A methionine on a target helix, flanked in sequence by an arginine and a threonine, marks the site that this 76-residue minibinder covers. The target is a helix-turn-helix domain-containing protein from Streptomyces. All structures and outcomes here are computed predictions, not experimental measurements.

Target sequence: MTNTTPPLPQYVTVDEIAAELRLSRMTVYRMIHNGVLPAARVGGRNFRVRTSDYDAYKAGLQEEAVARQTGATVHIPGQTAIVE

Starting binder: SDYERYAAAIDWREFRGMSEEAKRVVLAFMEFIINNPNATEDEADDFLDARVEGFSDEDKVHVYTLGGDMFIAKNQ

The two are predicted to dock like this:
């Protein structure tokens, strides 16, 4: 929570996405590679994901979860061995 | 047989196009998961993080992608 609007980031980094979604960097990079998460490459800079594209990705997760109703990636209570 | 499983899980056309340094990291990762069958995703991720410092973003994408493919195959 900020009291002022910081300069809006035009993009988020892989590290920021991994931390926010609690995913490994392996997973985030695979999402970029597979086109699930649109990203641009900039010389001298890491991959950039536009904030709008990241927000759209997160919105899509919400709709997929509602539509599927399967919990295919859900941790089952009392079980810790299965992640995917 | 584990070696064959992990080798089959990666796209060798993508591997062949990587820098030599990135290829070495991918092969080292394959050995790591063979020797550490119970490694967590975080431990595997940390293994790669420690070895890709200074790589271009292109090489990092390839290393993490091929590593992730092998890690998924390990858990199947």
């Amino acid at each position: 929570m900020t009291n002022t609007t910081p300069p809006l980031p035009q993009y988020v980094t892989v590290d920021e996405i991994a931390a926010e979604l609690r995913l490994s960097r392996m997973t985030v990079y695979r999402m970029i590679h597979n086109g699930v998460l649109p990203a641009a490459r900039v010389g001298g800079r890491n991959f950039r994901v536009r904030t709008s594209d990241y927000d759209a990705y997160k919105a899509g997760l919400q709709e997929e979860a509602v539509a599927r109703q399967t919990g295919a990636t859900v941790h089952i209570p009392g079980q810790t061995a299965i992640v995917e | 047989s584990d070696y064959e499983r992990y080798a089959a899980a990666i796209d060798w056309r993508e591997f062949r196009g990587m820098s030599e340094e990135a290829k070495r990291v991918v092969l080292a990762f394959m050995e790591f998961i063979i020797n550490n069958p119970n490694a967590t995703e975080d431990e595997a991720d940390d293994f790669l993080d420690a070895r890709v410092e200074g790589f271009s973003d292109e090489d990092k994408v390839h290393v993490y992608t091929l590593g992730g493919d092998m890690f998924i195959a390990k858990n199947q």

At the start, binder L48, Y64 and F71 surround that methionine, target M26. Binder helix 4 meets target S24 to T27, while helix 5 runs along target Y29, R30 and H33 and reaches the strand bearing N46 and F47. Each trial makes one or two replacements in the incumbent, the best binder so far.

The predicted effect of G54E/G68H on binding, judged against the starting design, is an improvement. On helix 5, G68 only grazes target M26 and R30, whereas histidine rests against both and against T27, although binder L48 loses M26. Loop position 54 has no steady contact before or after. Filling the space at 68 is a plausible cause, but neither replacement is tested alone. Both are kept.

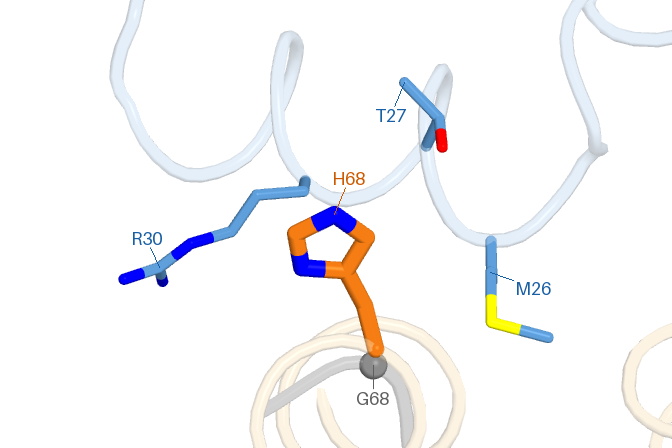
G68H beside target M26, T27 and R30, with the old side chain in gray, the new one in orange and target residues in blue. Only one of the repeated predictions is pictured each time, with dashes for its possible hydrogen bonds; some don't hold up in repeat predictions, and the text doesn't count them.

It would seem from the model that D57A leaves affinity for the target higher. The helix 5 aspartate lies against target N46 and F47. Alanine keeps those contacts, adds target R41 and R45, and forms a main-chain hydrogen bond with target G44. A small, uncharged side chain probably lets the two backbones approach. A57 joins the incumbent.

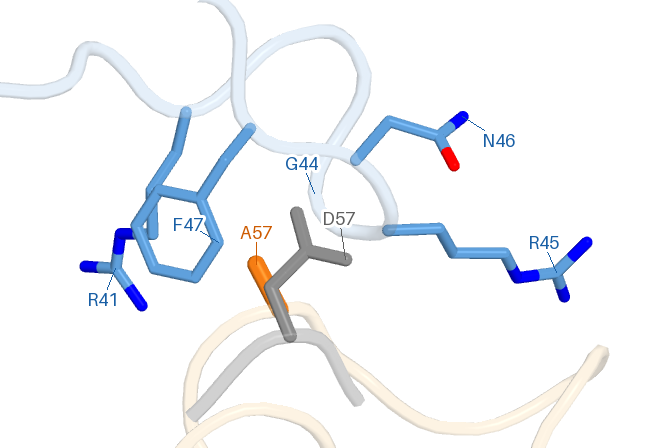
D57A with target R41, G44, R45, N46 and F47.

In the presence of D45E/V61F, predicted binding appears greatly diminished. In the incumbent, D45 on helix 4 hydrogen-bonds to the backbone of target R25 and M26 and pairs with the R25 charge, while V61 on helix 5 sits among target Y29, H33 and F47. The variant cannot be placed reliably, so its contacts are unknown. Glutamate may overreach the backbone, or phenylalanine may be too bulky. Neither is kept.

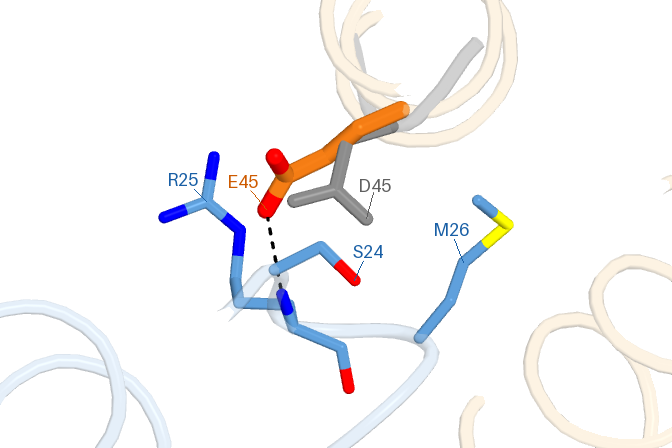
D45E with target S24, R25 and M26.

The modeled complex suggests that V61I/H68G leaves binding about level with the incumbent. Isoleucine adds target I32 to the three aromatic partners of valine. Glycine gives up the histidine's packing against target M26, T27 and R30, and binder L48 regains M26. A gain may be offsetting a loss, or both may matter little. The incumbent stands.

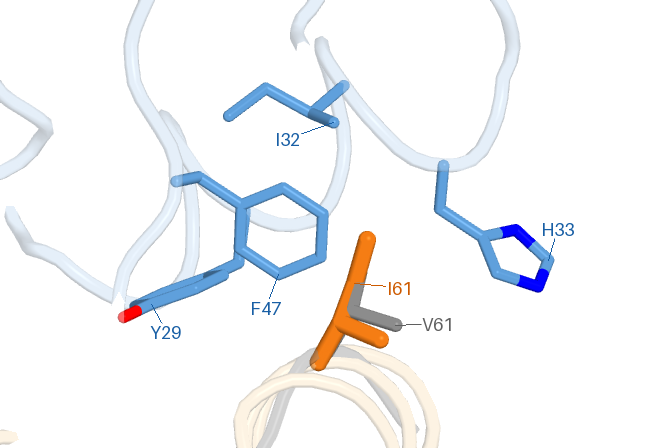
V61I with target Y29, I32, H33 and F47.

Given K60R, the variant is expected to fall short of the incumbent in binding. K60, on helix 5, hydrogen-bonds to target N46 and the backbone of R45. Arginine keeps the backbone bond and reaches target Y29, but the N46 bond disappears, as does a salt bridge from binder E58 to target R41. Positive charge alone seems insufficient, and lysine stays.

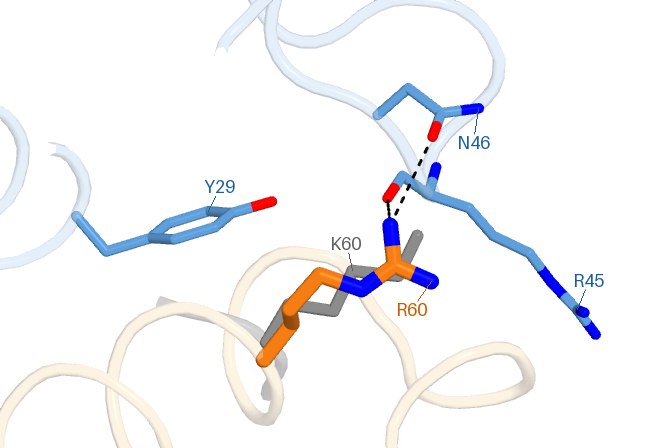
K60R with target Y29, R45 and N46.

With E14K/F55L, the modeled complex seems more loosely bound. Position 14, on helix 2, hydrogen-bonds to target H33 with either charge, and loop residue 55 only brushes target R45 in both forms. Elsewhere, binder T65 and H68 gain hydrogen bonds to target R30, while T65 stops packing against it and binder E58 loses its salt bridge. These mixed shifts give no clear explanation. The pair is dropped.

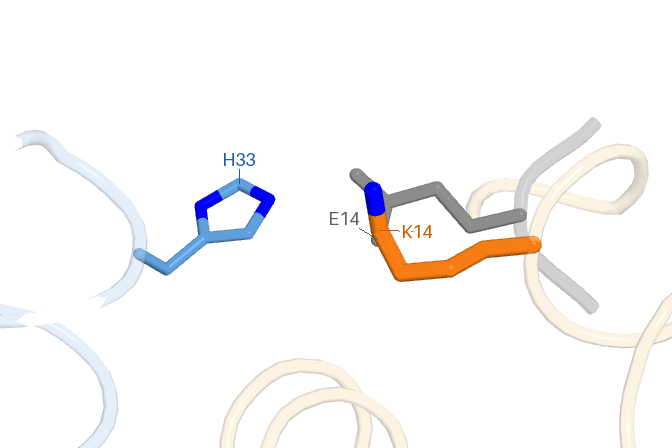
E14K with target H33.

The computed effect of K60E on binding is a reduction. Glutamate pairs with target R41, hydrogen-bonds to Y29 and lies against Y29 and F47. However, the lysine's two hydrogen bonds vanish, along with the links from binder A57 to target G44 and from binder E58 to target R41. The new acid may compete for an arginine that already has a partner, and it is not kept.

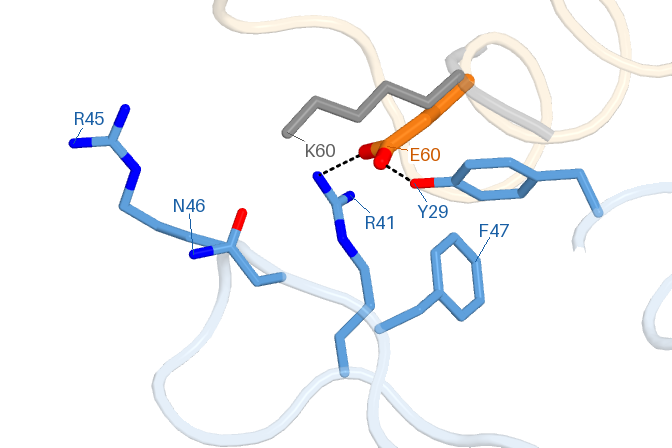
K60E with target Y29, R41, R45, N46 and F47.

It would seem that K60Y leaves predicted affinity lower. The ring leans on target R45 and F47 but makes neither of the lysine's hydrogen bonds, and binder A57 loses its hold on target G44 and F47. Arginine, glutamate and tyrosine all forfeit the bond to target N46 and the salt bridge of binder E58, suggesting that lysine supports a local polar network. K60 remains.

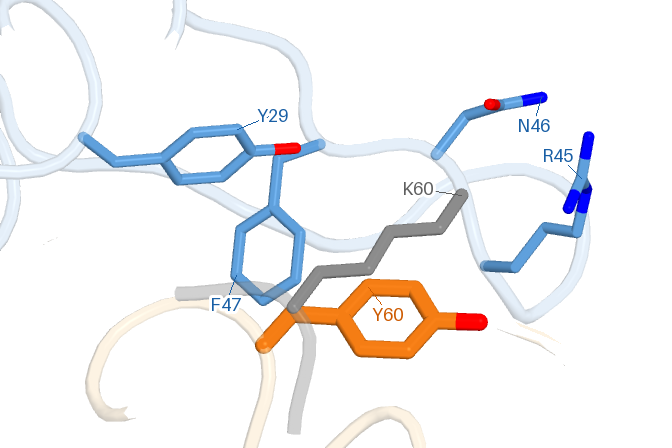
K60Y with target Y29, R45, N46 and F47.

In the presence of E14R/H62R, modeled binding appears diminished. R14 keeps the hydrogen bond to target H33 and also packs against it, while position 62 on helix 5 loses its faint contact with that histidine. Binder H68 parts from target T27. Both basic replacements at 14 occur in losing pairs, perhaps because the site is already rich in arginine, but neither is isolated. The incumbent is unchanged.

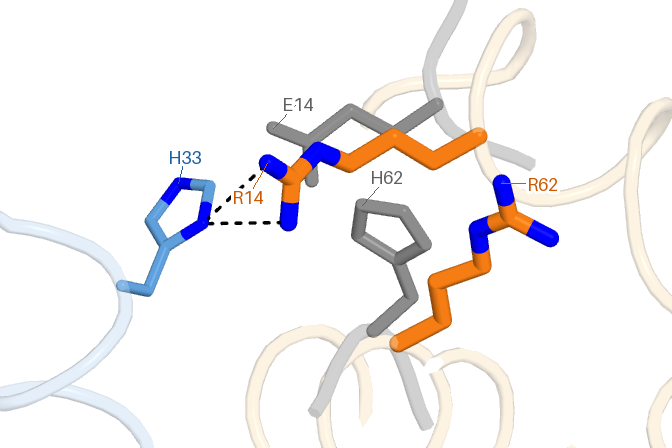
E14R/H62R with target H33.

The modeled complex suggests that V61L/T65V tightens binding. Leucine offers more hydrocarbon to the same target residues, Y29, H33 and F47. One turn along helix 5, valine swaps the threonine hydroxyl for a methyl, keeping target R30 and H33 and adding Y29. This aromatic patch seems to suit a more hydrophobic partner, though the credit cannot be divided. Both replacements are carried forward.

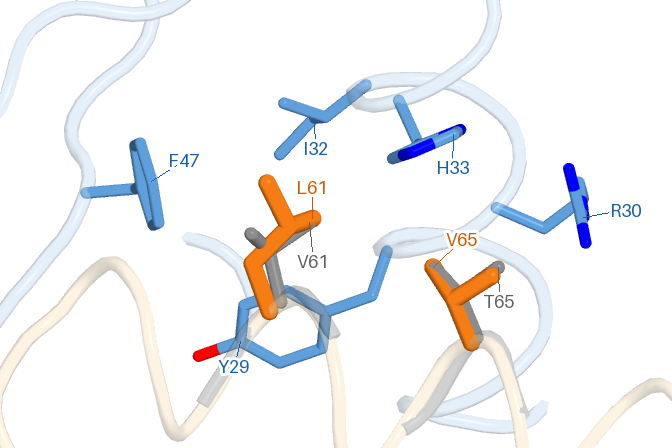
V61L/T65V with target Y29, R30, I32, H33 and F47.

Given A44G/V65M, binding is expected to be weaker than the incumbent's. Methionine keeps target R30 and H33 but loses Y29. Position 44 hardly reaches target M26 either way, though glycine could make helix 4 less stable. Binder E41 loses its hydrogen bonds to target S24 and T27, while binder F29 gains contact with M26. Either replacement could be responsible, and both are discarded.

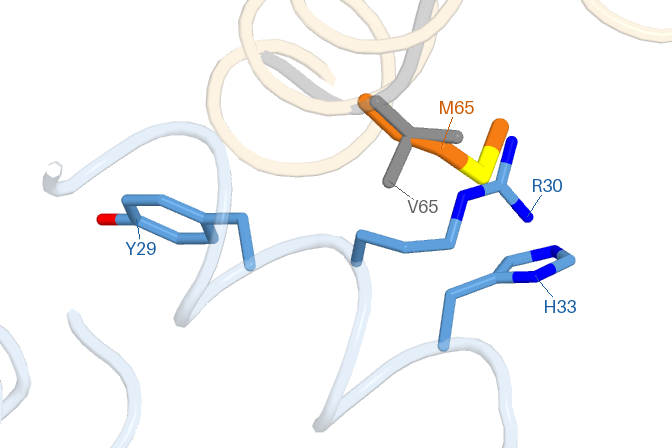
V65M with target Y29, R30 and H33.

With E58D/G67A, both on helix 5, the predicted complex seems more tightly bound. The shorter acid preserves the salt bridge to target R41, and residue 67 still only skims target M26. Binder A44 now packs against M26, while binder E41 loses its bond to target T27 and binder D45 its salt bridge to R25. The contacts do not readily explain the gain, though alanine may steady the helix. Both enter the incumbent.

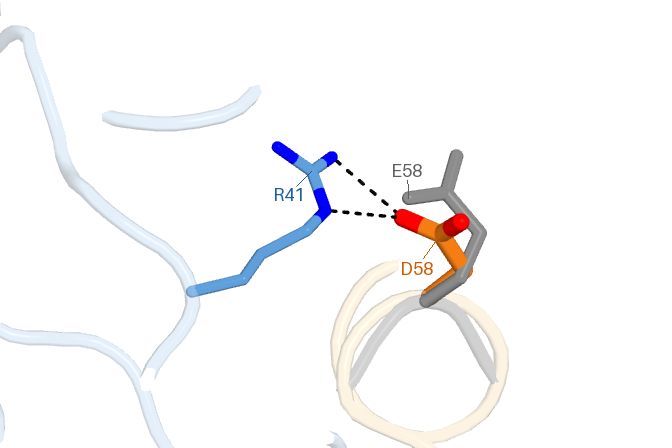
E58D with target R41.

The predicted effect of A44G/A57D on binding is a large reduction. Glycine surrenders most of the alanine's contact with target M26. Aspartate hydrogen-bonds to the backbone of target N46, but loses R41 and the main-chain bond to G44. This agrees with the earlier preference for alanine at 57, although the glycine may add to the cost. Both alanines stay.

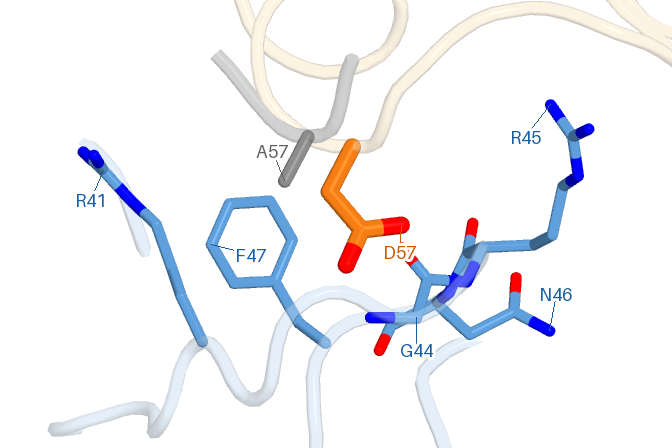
A57D with target R41, G44, R45, N46 and F47.

It would seem that F55E/A57E leaves computed affinity far lower. Loop residue 55 loses its slight touch on target R45. E57 bonds to the backbone of target N46 and F47, again at the expense of R41 and G44. Helix 4 recovers polar contacts with target R25 and T27, but binder A44 slips off M26. Extra hydrogen bonds may not repay the cost of stripping water from an acid. The pair is rejected.

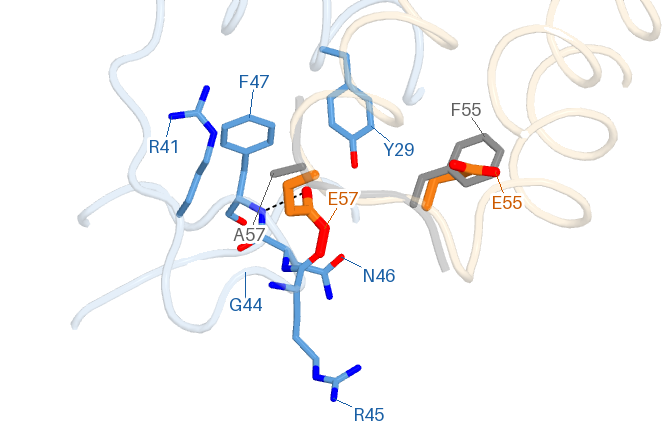
F55E/A57E with target Y29, R41, G44, R45, N46 and F47.

In the presence of A57D/L61M, predicted binding appears sharply diminished. Methionine touches target Y29, I32, H33 and F47, just as leucine now does. Aspartate contacts target R41 and G44 through F47, trading the main-chain bond to G44 for bonds to the backbone of R45 and N46. The acid is the likelier cause, given its other results, but methionine is not tested alone. Neither is adopted.

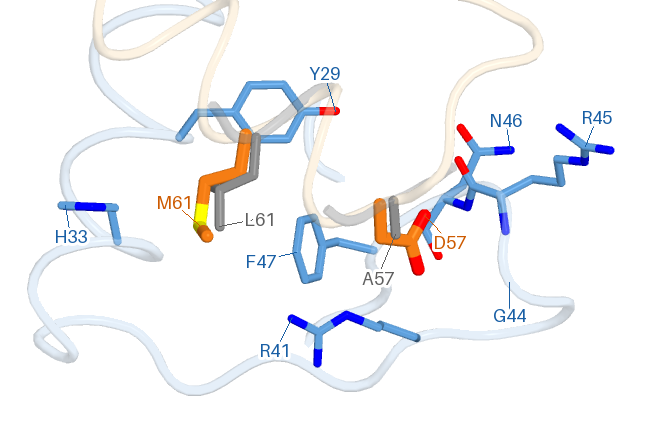
A57D/L61M with target Y29, H33, R41, G44, R45, N46 and F47.

The modeled complex suggests that E41A/D49S, versus the incumbent, tightens binding. On helix 4, residue 41 exchanges contact with target S24 for the terminal E84, and serine retains little of the aspartate's contact with target R25. Binder A67 and H68 gain packing against target M26 and T27, respectively. Removing two acids may ease the approach of target E84, although binder D42 now lies near that like charge. Both replacements are kept.

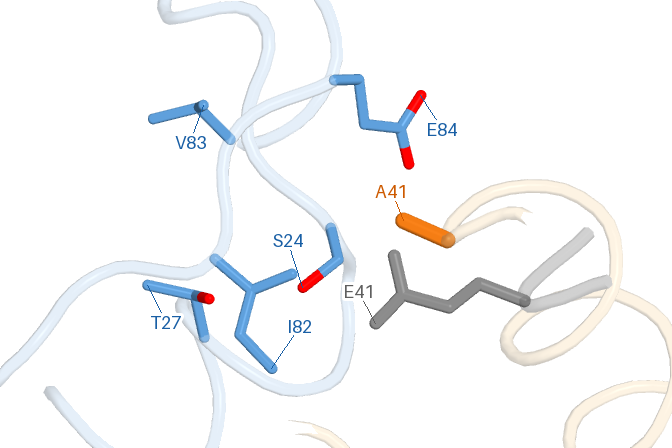
E41A with target S24, T27, I82, V83 and E84.

The best design overall carries E41A/D49S/G54E/D57A/E58D/V61L/T65V/G67A/G68H. It is predicted to bind far better than the start, with a confidently modeled interface.

Final binder: SDYERYAAAIDWREFRGMSEEAKRVVLAFMEFIINNPNATADEADDFLSARVEEFSADDKLHVYVLAHDMFIAKNQ

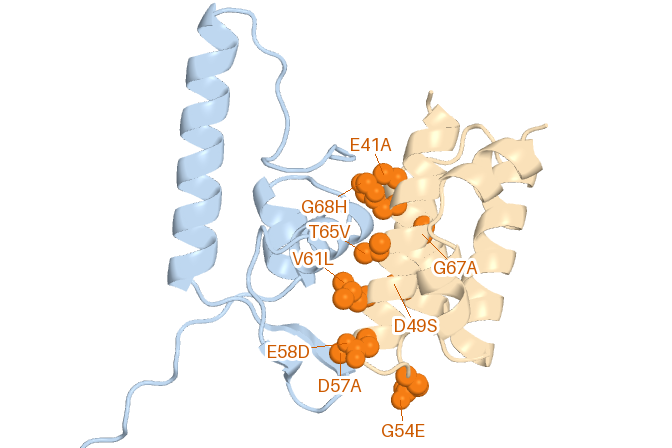
The whole final complex, with the target in pale blue, the binder in pale orange and side chains that differ from the start as orange spheres.

Against this target, the predictions favor an interface carried mainly by binder helix 5. Near the target's strands, they prefer a small alanine at 57, lysine at 60 and an acid at 58 paired with target R41. Along target Y29, R30 and H33, they favor medium-sized aliphatic residues, L61 and V65, with binder E14 and D69 as polar partners. Target M26 is enclosed by binder A44, L48, Y64, A67, H68 and F71, while binder D45 holds the adjoining backbone. Binder A41, H68, F71 and I72 meet the target's tail. Several of these positions are never varied, so their role rests on modeled contacts alone.

The predictions most clearly disfavor an acid at 57 and arginine, glutamate or tyrosine at 60. On the weaker evidence of paired replacements, they also discourage glycine at 44, a basic residue at 14, methionine at 65, and a longer acid at 45 combined with phenylalanine at 61.